Side-chain swaps in a minibinder against an Acidobacteriota DUF2513 protein

The binder covered a surface of the DUF2513 domain-containing protein where helices met a short strand, and where a tryptophan and an isoleucine lay among acidic and basic side chains. The starting design, a 92-residue minibinder, addressed this patch with its third and fourth helices and also reached residues farther along the target chain. Every structure and outcome here was computed rather than measured, with effects judged by comparing predicted complexes.

Target sequence: MDVYHKILARIYKDSAGQETVRVDFGEILKQEGFFPSIEQIASHMIKEGWITDSDRVHHVQITHWGIAEAKKAAKGVPDSSKAIEKDCNALVSRAKEITVMSEEFAGAPSKKKLNEIEKSISEIGKVIGRLSDNVN

Starting binder sequence: SLFERELEKPVDFFSGVLGLDREDVEKVLREHLSSPLALRLMAEFAKENEGHFKSFSGNYLKNRPKESEEKRVKVIVEVGVKQFRRHLRDNN

Modelled complex:
Amino acid sequence: MDVYHKILARIYKDSAGQETVRVDFGEILKQEGFFPSIEQIASHMIKEGWITDSDRVHHVQITHWGIAEAKKAAKGVPDSSKAIEKDCNALVSRAKEITVMSEEFAGAPSKKKLNEIEKSISEIGKVIGRLSDNVN
Amino acid sequence: SLFERELEKPVDFFSGVLGLDREDVEKVLREHLSSPLALRLMAEFAKENEGHFKSFSGNYLKNRPKESEEKRVKVIVEVGVKQFRRHLRDNN
Repeated sequence: MDVYHKILARIYKDSAGQETVRVDFGEILKQEGFFPSIEQIASHMIKEGWITDSDRVHHVQITHWGIAEAKKAAKGVPDSSKAIEKDCNALVSRAKEITVMSEEFAGAPSKKKLNEIEKSISEIGKVIGRLSDNVN
Repeated sequence: SLFERELEKPVDFFSGVLGLDREDVEKVLREHLSSPLALRLMAEFAKENEGHFKSFSGNYLKNRPKESEEKRVKVIVEVGVKQFRRHLRDNN
């Protein structure tokens, strides 16, 4: 269920990836059958950080973060000689995330937070497994 | 405290660079970030993405003049925290 990403992809296409382009959000929603929900959909996408209001009624502008989100939905997994560098960066990022999650857990423990930590550790294991396959 | 020292950094960004009310910014940040490391990393992320924060904040404030100042600050800061947490998760 990806109504928001479907609309974001349309905004990305119509803006040609340019943050300064005013996109007719109202027309996109009419074509997709969601115009009656325009205020709700716009509010959600603004709060995600993907779009901002424009100075024209029912127009929006895509943000850098919306461009990045639209590109992620279109990306395939790259076959790159940079796989080790990517996985090292992933490892560093996951370590920072676990530190933050651990500090927040210590301040207000919960099973939900602990489960999130466990999931992040599992992802580190996958990163290490890939590194093990690629490093001499 | 370490928490209070690290909190000042992202507060200084949202209030000093983006021009948002300092008390409102601090209130929202305390609601969303309780880790001194997260506060430092948030400030670093904001500095590295200053132009994007200015663009989002400027457009939001310009196009929503009738929303209360408190609500506008809350939206901008919460969007910023959300992008920061995505950055950590997505290995950016």

Each mutant was built on the running best, initially the starting design, and compared with it. All swaps were in the binder.

The first mutant, R86K with D90E, scored level with the starting design. Both swaps conserved charge, and the respective salt bridges to target E48 and K72 survived. The hydrogen bond from position 86 to the E48 backbone was lost, as was the packing of binder L41 against target K96, at no apparent cost.

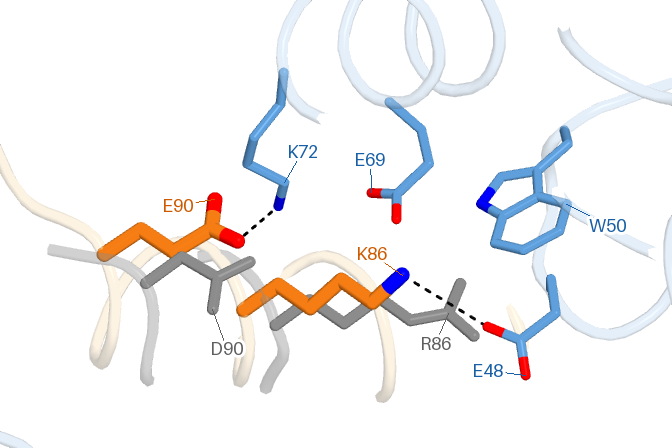
R86K and D90E near target E48 and K72, with old side chains in gray, new ones in orange and target residues in blue. In every panel, a dashed line is a polar contact in that particular model; only those that persist from model to model count as bonds in the text.

Q83K with D90L was predicted to weaken binding greatly. Binder Q83 had hydrogen-bonded to the backbone of target E48 and rested against W65, while binder D90 had paired with target K72. Leucine cannot form that salt bridge, and lysine may have suited the glutamine's site poorly, but the mutant could not be placed reliably.

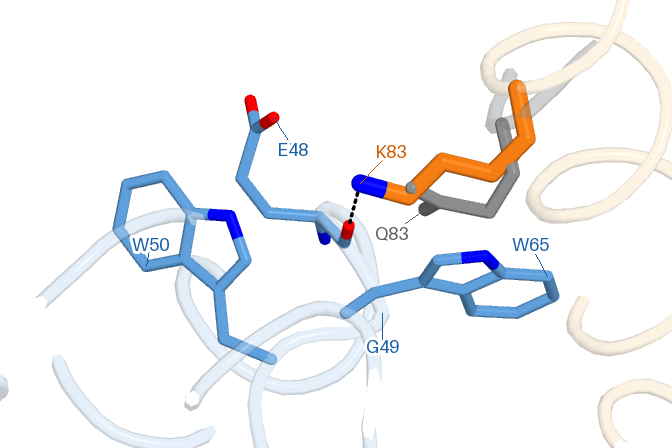
Q83K beside target E48, G49, W50 and W65.

F56W with Y60E underperformed severely in silico. Binder F56 had lain against target T52 and W65, and binder Y60 against target I46. No dependable arrangement emerged for the mutant; a bulkier ring may have crowded the patch, or a carboxylate may have been a poor neighbour for isoleucine.

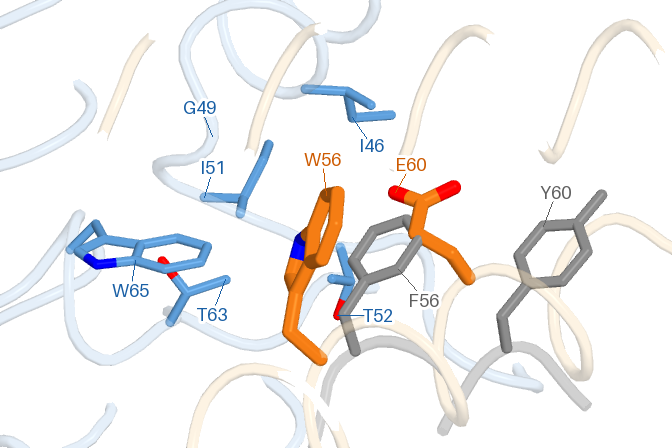
F56W and Y60E among target I46, T52 and W65.

L41Q with R86F left predicted affinity about unchanged. Binder Q41 gave up the leucine's contact with target K96, and binder F86 only grazed target E48, losing the arginine's salt bridge and hydrogen bond. The binder shifted, and its S35 and L37 let go of target E103 and T99, suggesting that these outlying contacts were dispensable.

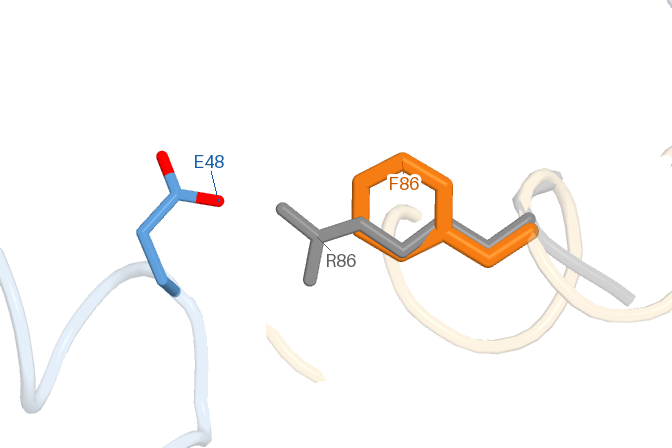
R86F next to target E48.

The mutant carrying L41W and F56M was less likely to bind, by the model. The original residues had met target K96 and the T52 and W65 patch, respectively, but the new contacts were too uncertain to read. Flexible methionine may have replaced a flat aromatic ring poorly.

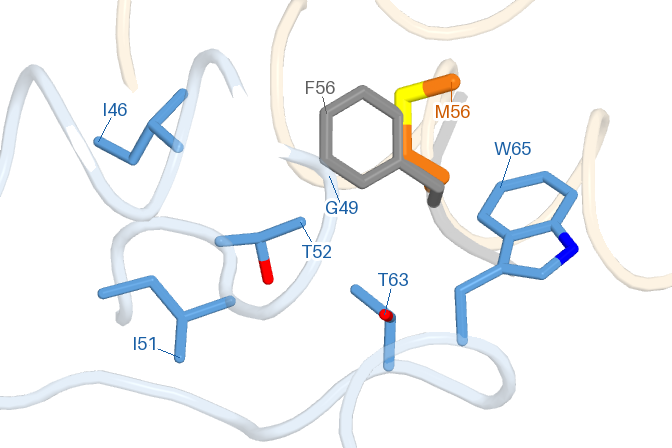
F56M with target I46, T52 and W65.

L41F with F56V scored below the running best. Binder F41 touched target V100 as well as K96, and binder V56 added target T63 to T52 and W65. Although further packing appeared elsewhere, binder V79 lost target W65, hinting that good coverage of the tryptophan mattered more than added contacts.

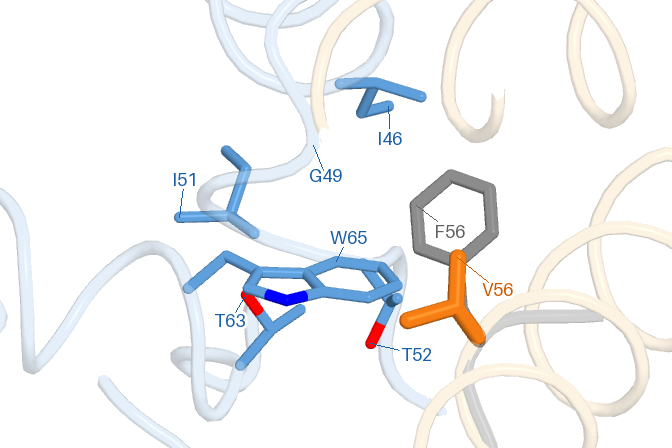
F56V with target T52, T63 and W65.

D24F with R89F was expected to enhance affinity, and both swaps were carried forward in a new running best. Position 24 had no persistent target contact before or after. Binder R89 had only brushed target R94 and E97, whereas F89 settled against target S80 and N134. The binder moved, giving up packing on target K96, T99 and V100. The ring at 89 plausibly favored this placement, though its effect was not isolated.

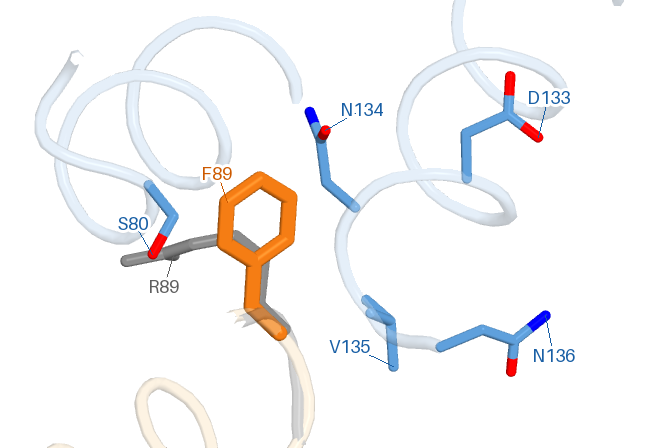
R89F near target S80 and N134.

F56N with D90Y scored far below the running best and yielded no trustworthy complex. Binder F56 had covered target G49, T52 and W65, and binder D90 had bridged to target K72. Removing both a large nonpolar surface and a complementary charge was the likely cost.

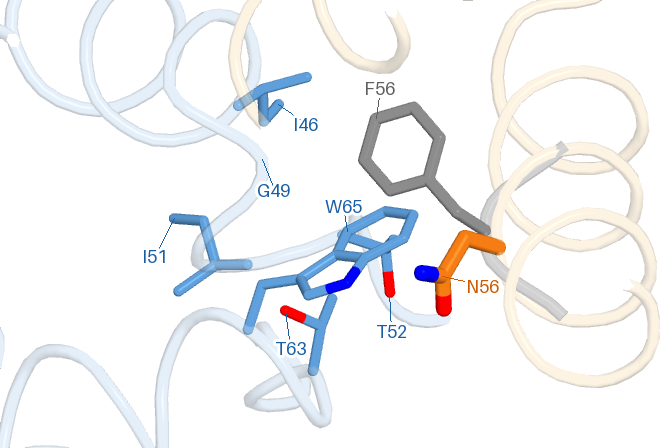
F56N beside target G49, T52 and W65.

R64N with K82N was expected to reduce affinity sharply. Binder R64 and K82 had formed salt bridges with target D53 and E48, respectively. The mutant's placement was unresolved, but short, neutral asparagines presumably served these acidic residues less well.

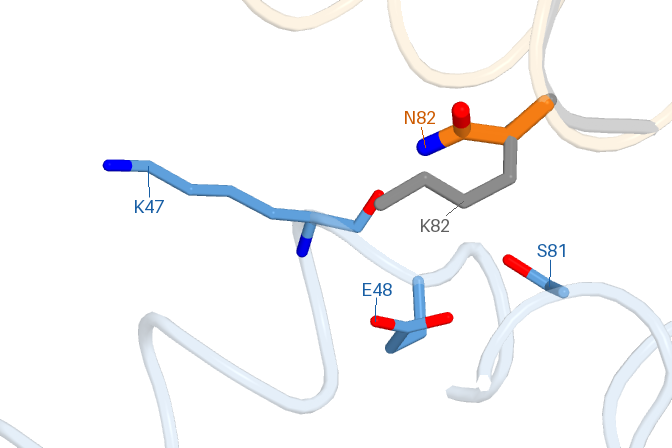
K82N near target K47 and E48.

In silico, N59I with V75I underperformed. Binder I59 retained the asparagine's contact with target T52, binder I75 pressed against target K47 where valine had hardly reached, and binder F56 gained target T63. These contacts did not explain the decline.

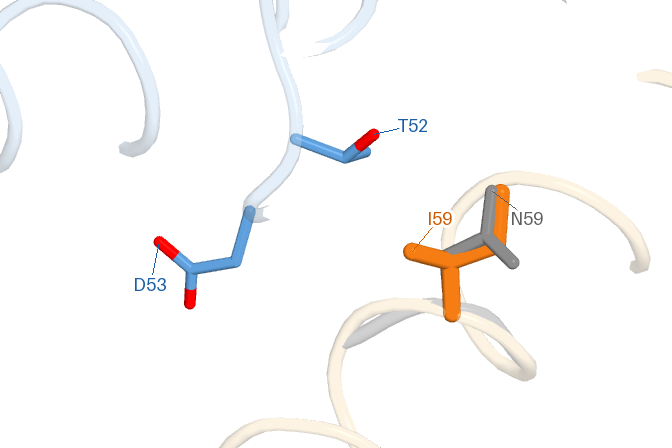
N59I beside target T52 and D53.

K82R with R86E was predicted to weaken binding. Binder R82 preserved the salt bridge to target E48, but position 86 exchanged its bonds to E48 for a salt bridge with target K72, and the binder shifted. An acid may have been unwelcome so near E48, even with a new partner available.

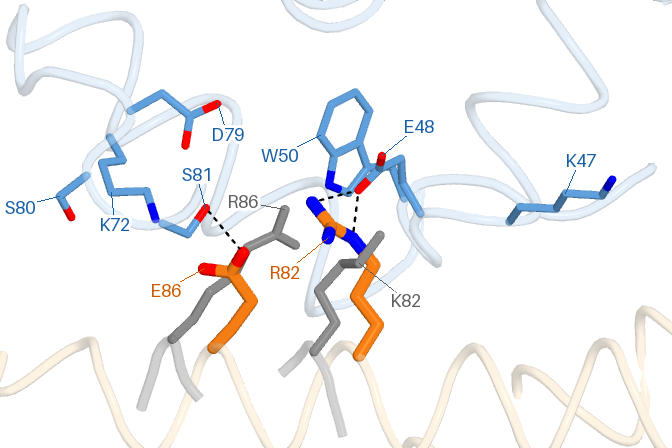
R86E and K82R with target K47, E48 and K72.

By the model, A46L with R86K was far less likely to bind. Binder K86 kept the salt bridge to target E48 without the backbone hydrogen bond, a loss tolerated in the first mutant. Position 46 had no lasting target contact in either form, so leucine may instead have disturbed the binder's own packing.

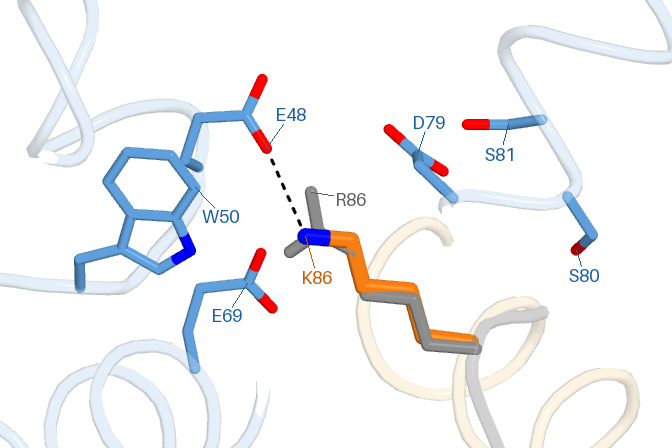
R86K near target E48 and W50.

E23K with F89R scored below the running best. Neither residue at position 23 engaged the target steadily, and restoring arginine at 89 removed the packing against target S80 and N134. This supported a role for the phenylalanine, although the charge reversal at 23 could also have contributed.

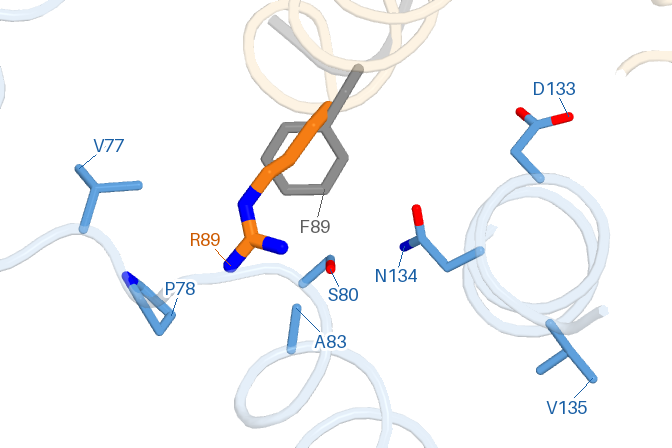
F89R beside target S80 and N134.

F53L with R64H outperformed the running best in silico and replaced it, so both swaps were kept. Binder L53 lay against target W65 as phenylalanine had, while binder H64 made a hydrogen bond to target D53 in place of a salt bridge. Binder N59 took over from N63 in bonding to the D53 backbone, binder V75 gained target K47, and binder F56 lost target G49. The smaller side chains may have let the helix sit more comfortably along the strand.

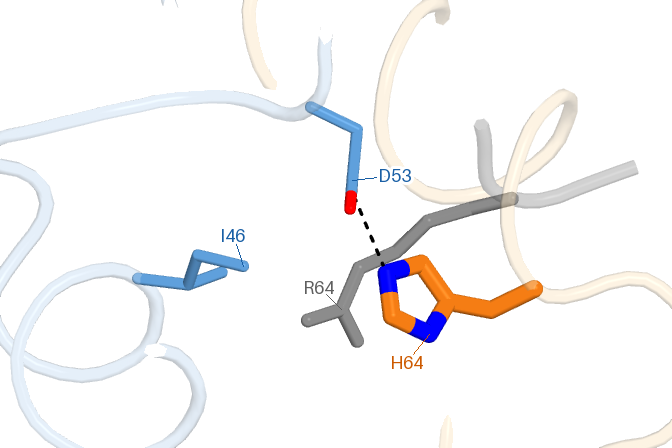
R64H with target I46 and D53.

H64R with R72Q was expected to reduce affinity. Binder R64 regained its salt bridge to target D53 and the binder moved, while its position 72 made no stable target contact before or after. Histidine's compact shape therefore seemed to matter more here than arginine's charge.

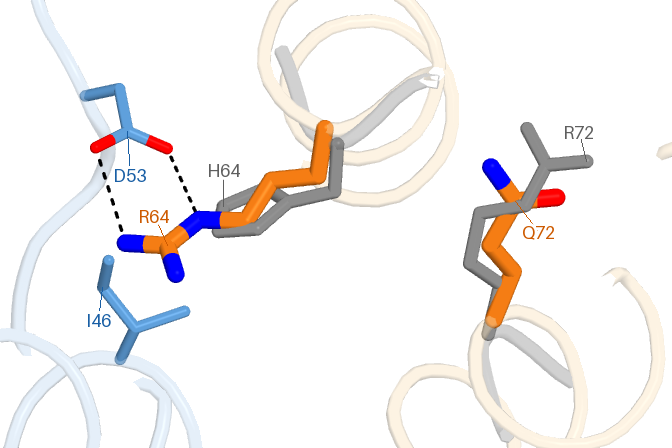
H64R and R72Q, shown with target I46 and D53.

R85Y with N92Q performed about as well as the running best in silico and was not retained. Binder Y85 met target I84, E85 and C88, where arginine had had no steady partner, and binder Q92 reached target V135 and N136, whereas asparagine had skimmed target K86. In the shifted complex, binder H32 also bonded to target E85 and N89, yet the wider footprint brought no predicted benefit.

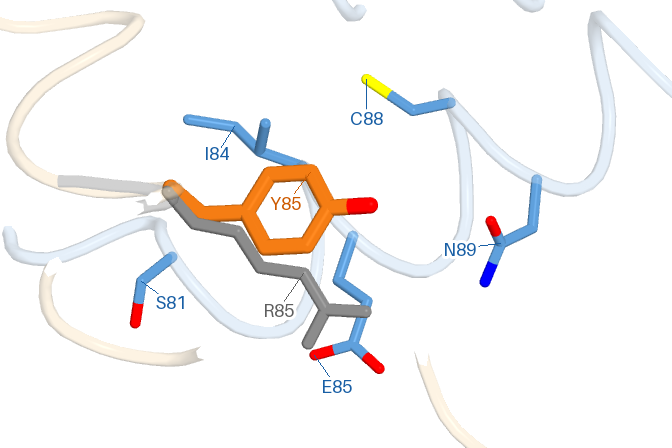
R85Y near target I84, E85 and C88.

A46L with H64R was predicted to weaken binding. Position 46 again lacked a regular target partner, and binder R64 restored the salt bridge to target D53. As the binder shifted, the bond to the D53 backbone passed from its N59 back to N63, its V79 lost target W65, and its K82 lost a hydrogen bond to the backbone of target K47. Either swap could have been responsible, since each had appeared in an earlier underperforming mutant.

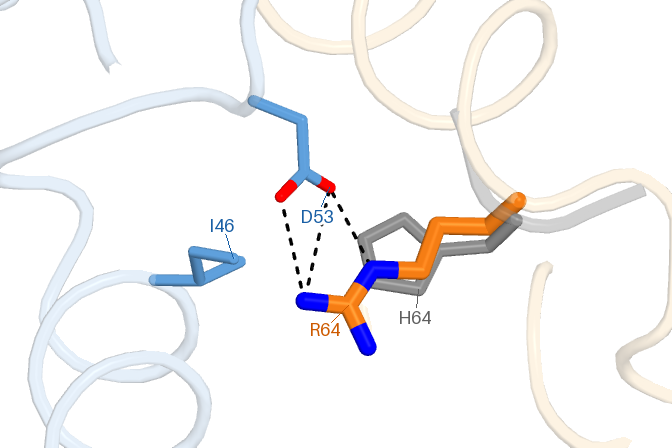
H64R beside target I46 and D53.

The best design overall carried D24F, F53L, R64H and R89F. It scored far above the starting design, and its interface was predicted with confidence.

Final binder sequence: SLFERELEKPVDFFSGVLGLDREFVEKVLREHLSSPLALRLMAEFAKENEGHLKSFSGNYLKNHPKESEEKRVKVIVEVGVKQFRRHLFDNN

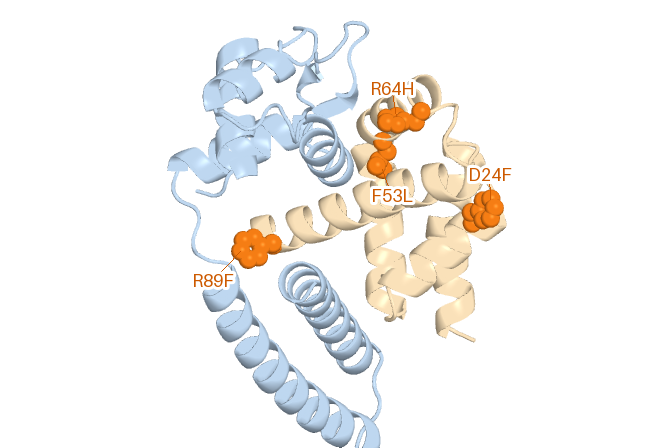
The final complex, with the target in pale blue, the binder in pale orange and side chains that differ from the start as orange spheres.

The predictions favored a binder that covered target I46, T52 and W65 with aromatic and nonpolar side chains, supplied by its H52, L53, F56, Y60 and V79. Every mutant replacing F56 fared worse, though each carried a second swap. Around this core, they favored compact hydrogen-bonding residues, binder N59 and H64, facing target D53; glutamine at 83 and basic residues at 82 and, less strictly, 86 facing target E48; and an acid at 90 facing target K72. Phenylalanine at 89 appeared useful, although its packing was not among the final contacts.

The predictions disfavored leucine at binder position 46, glutamate at 60 or 86, and loss of the charge at 82 or 90, all inferred from paired swaps. They favored preserving the nonpolar core and its polar border over simply touching more of the target.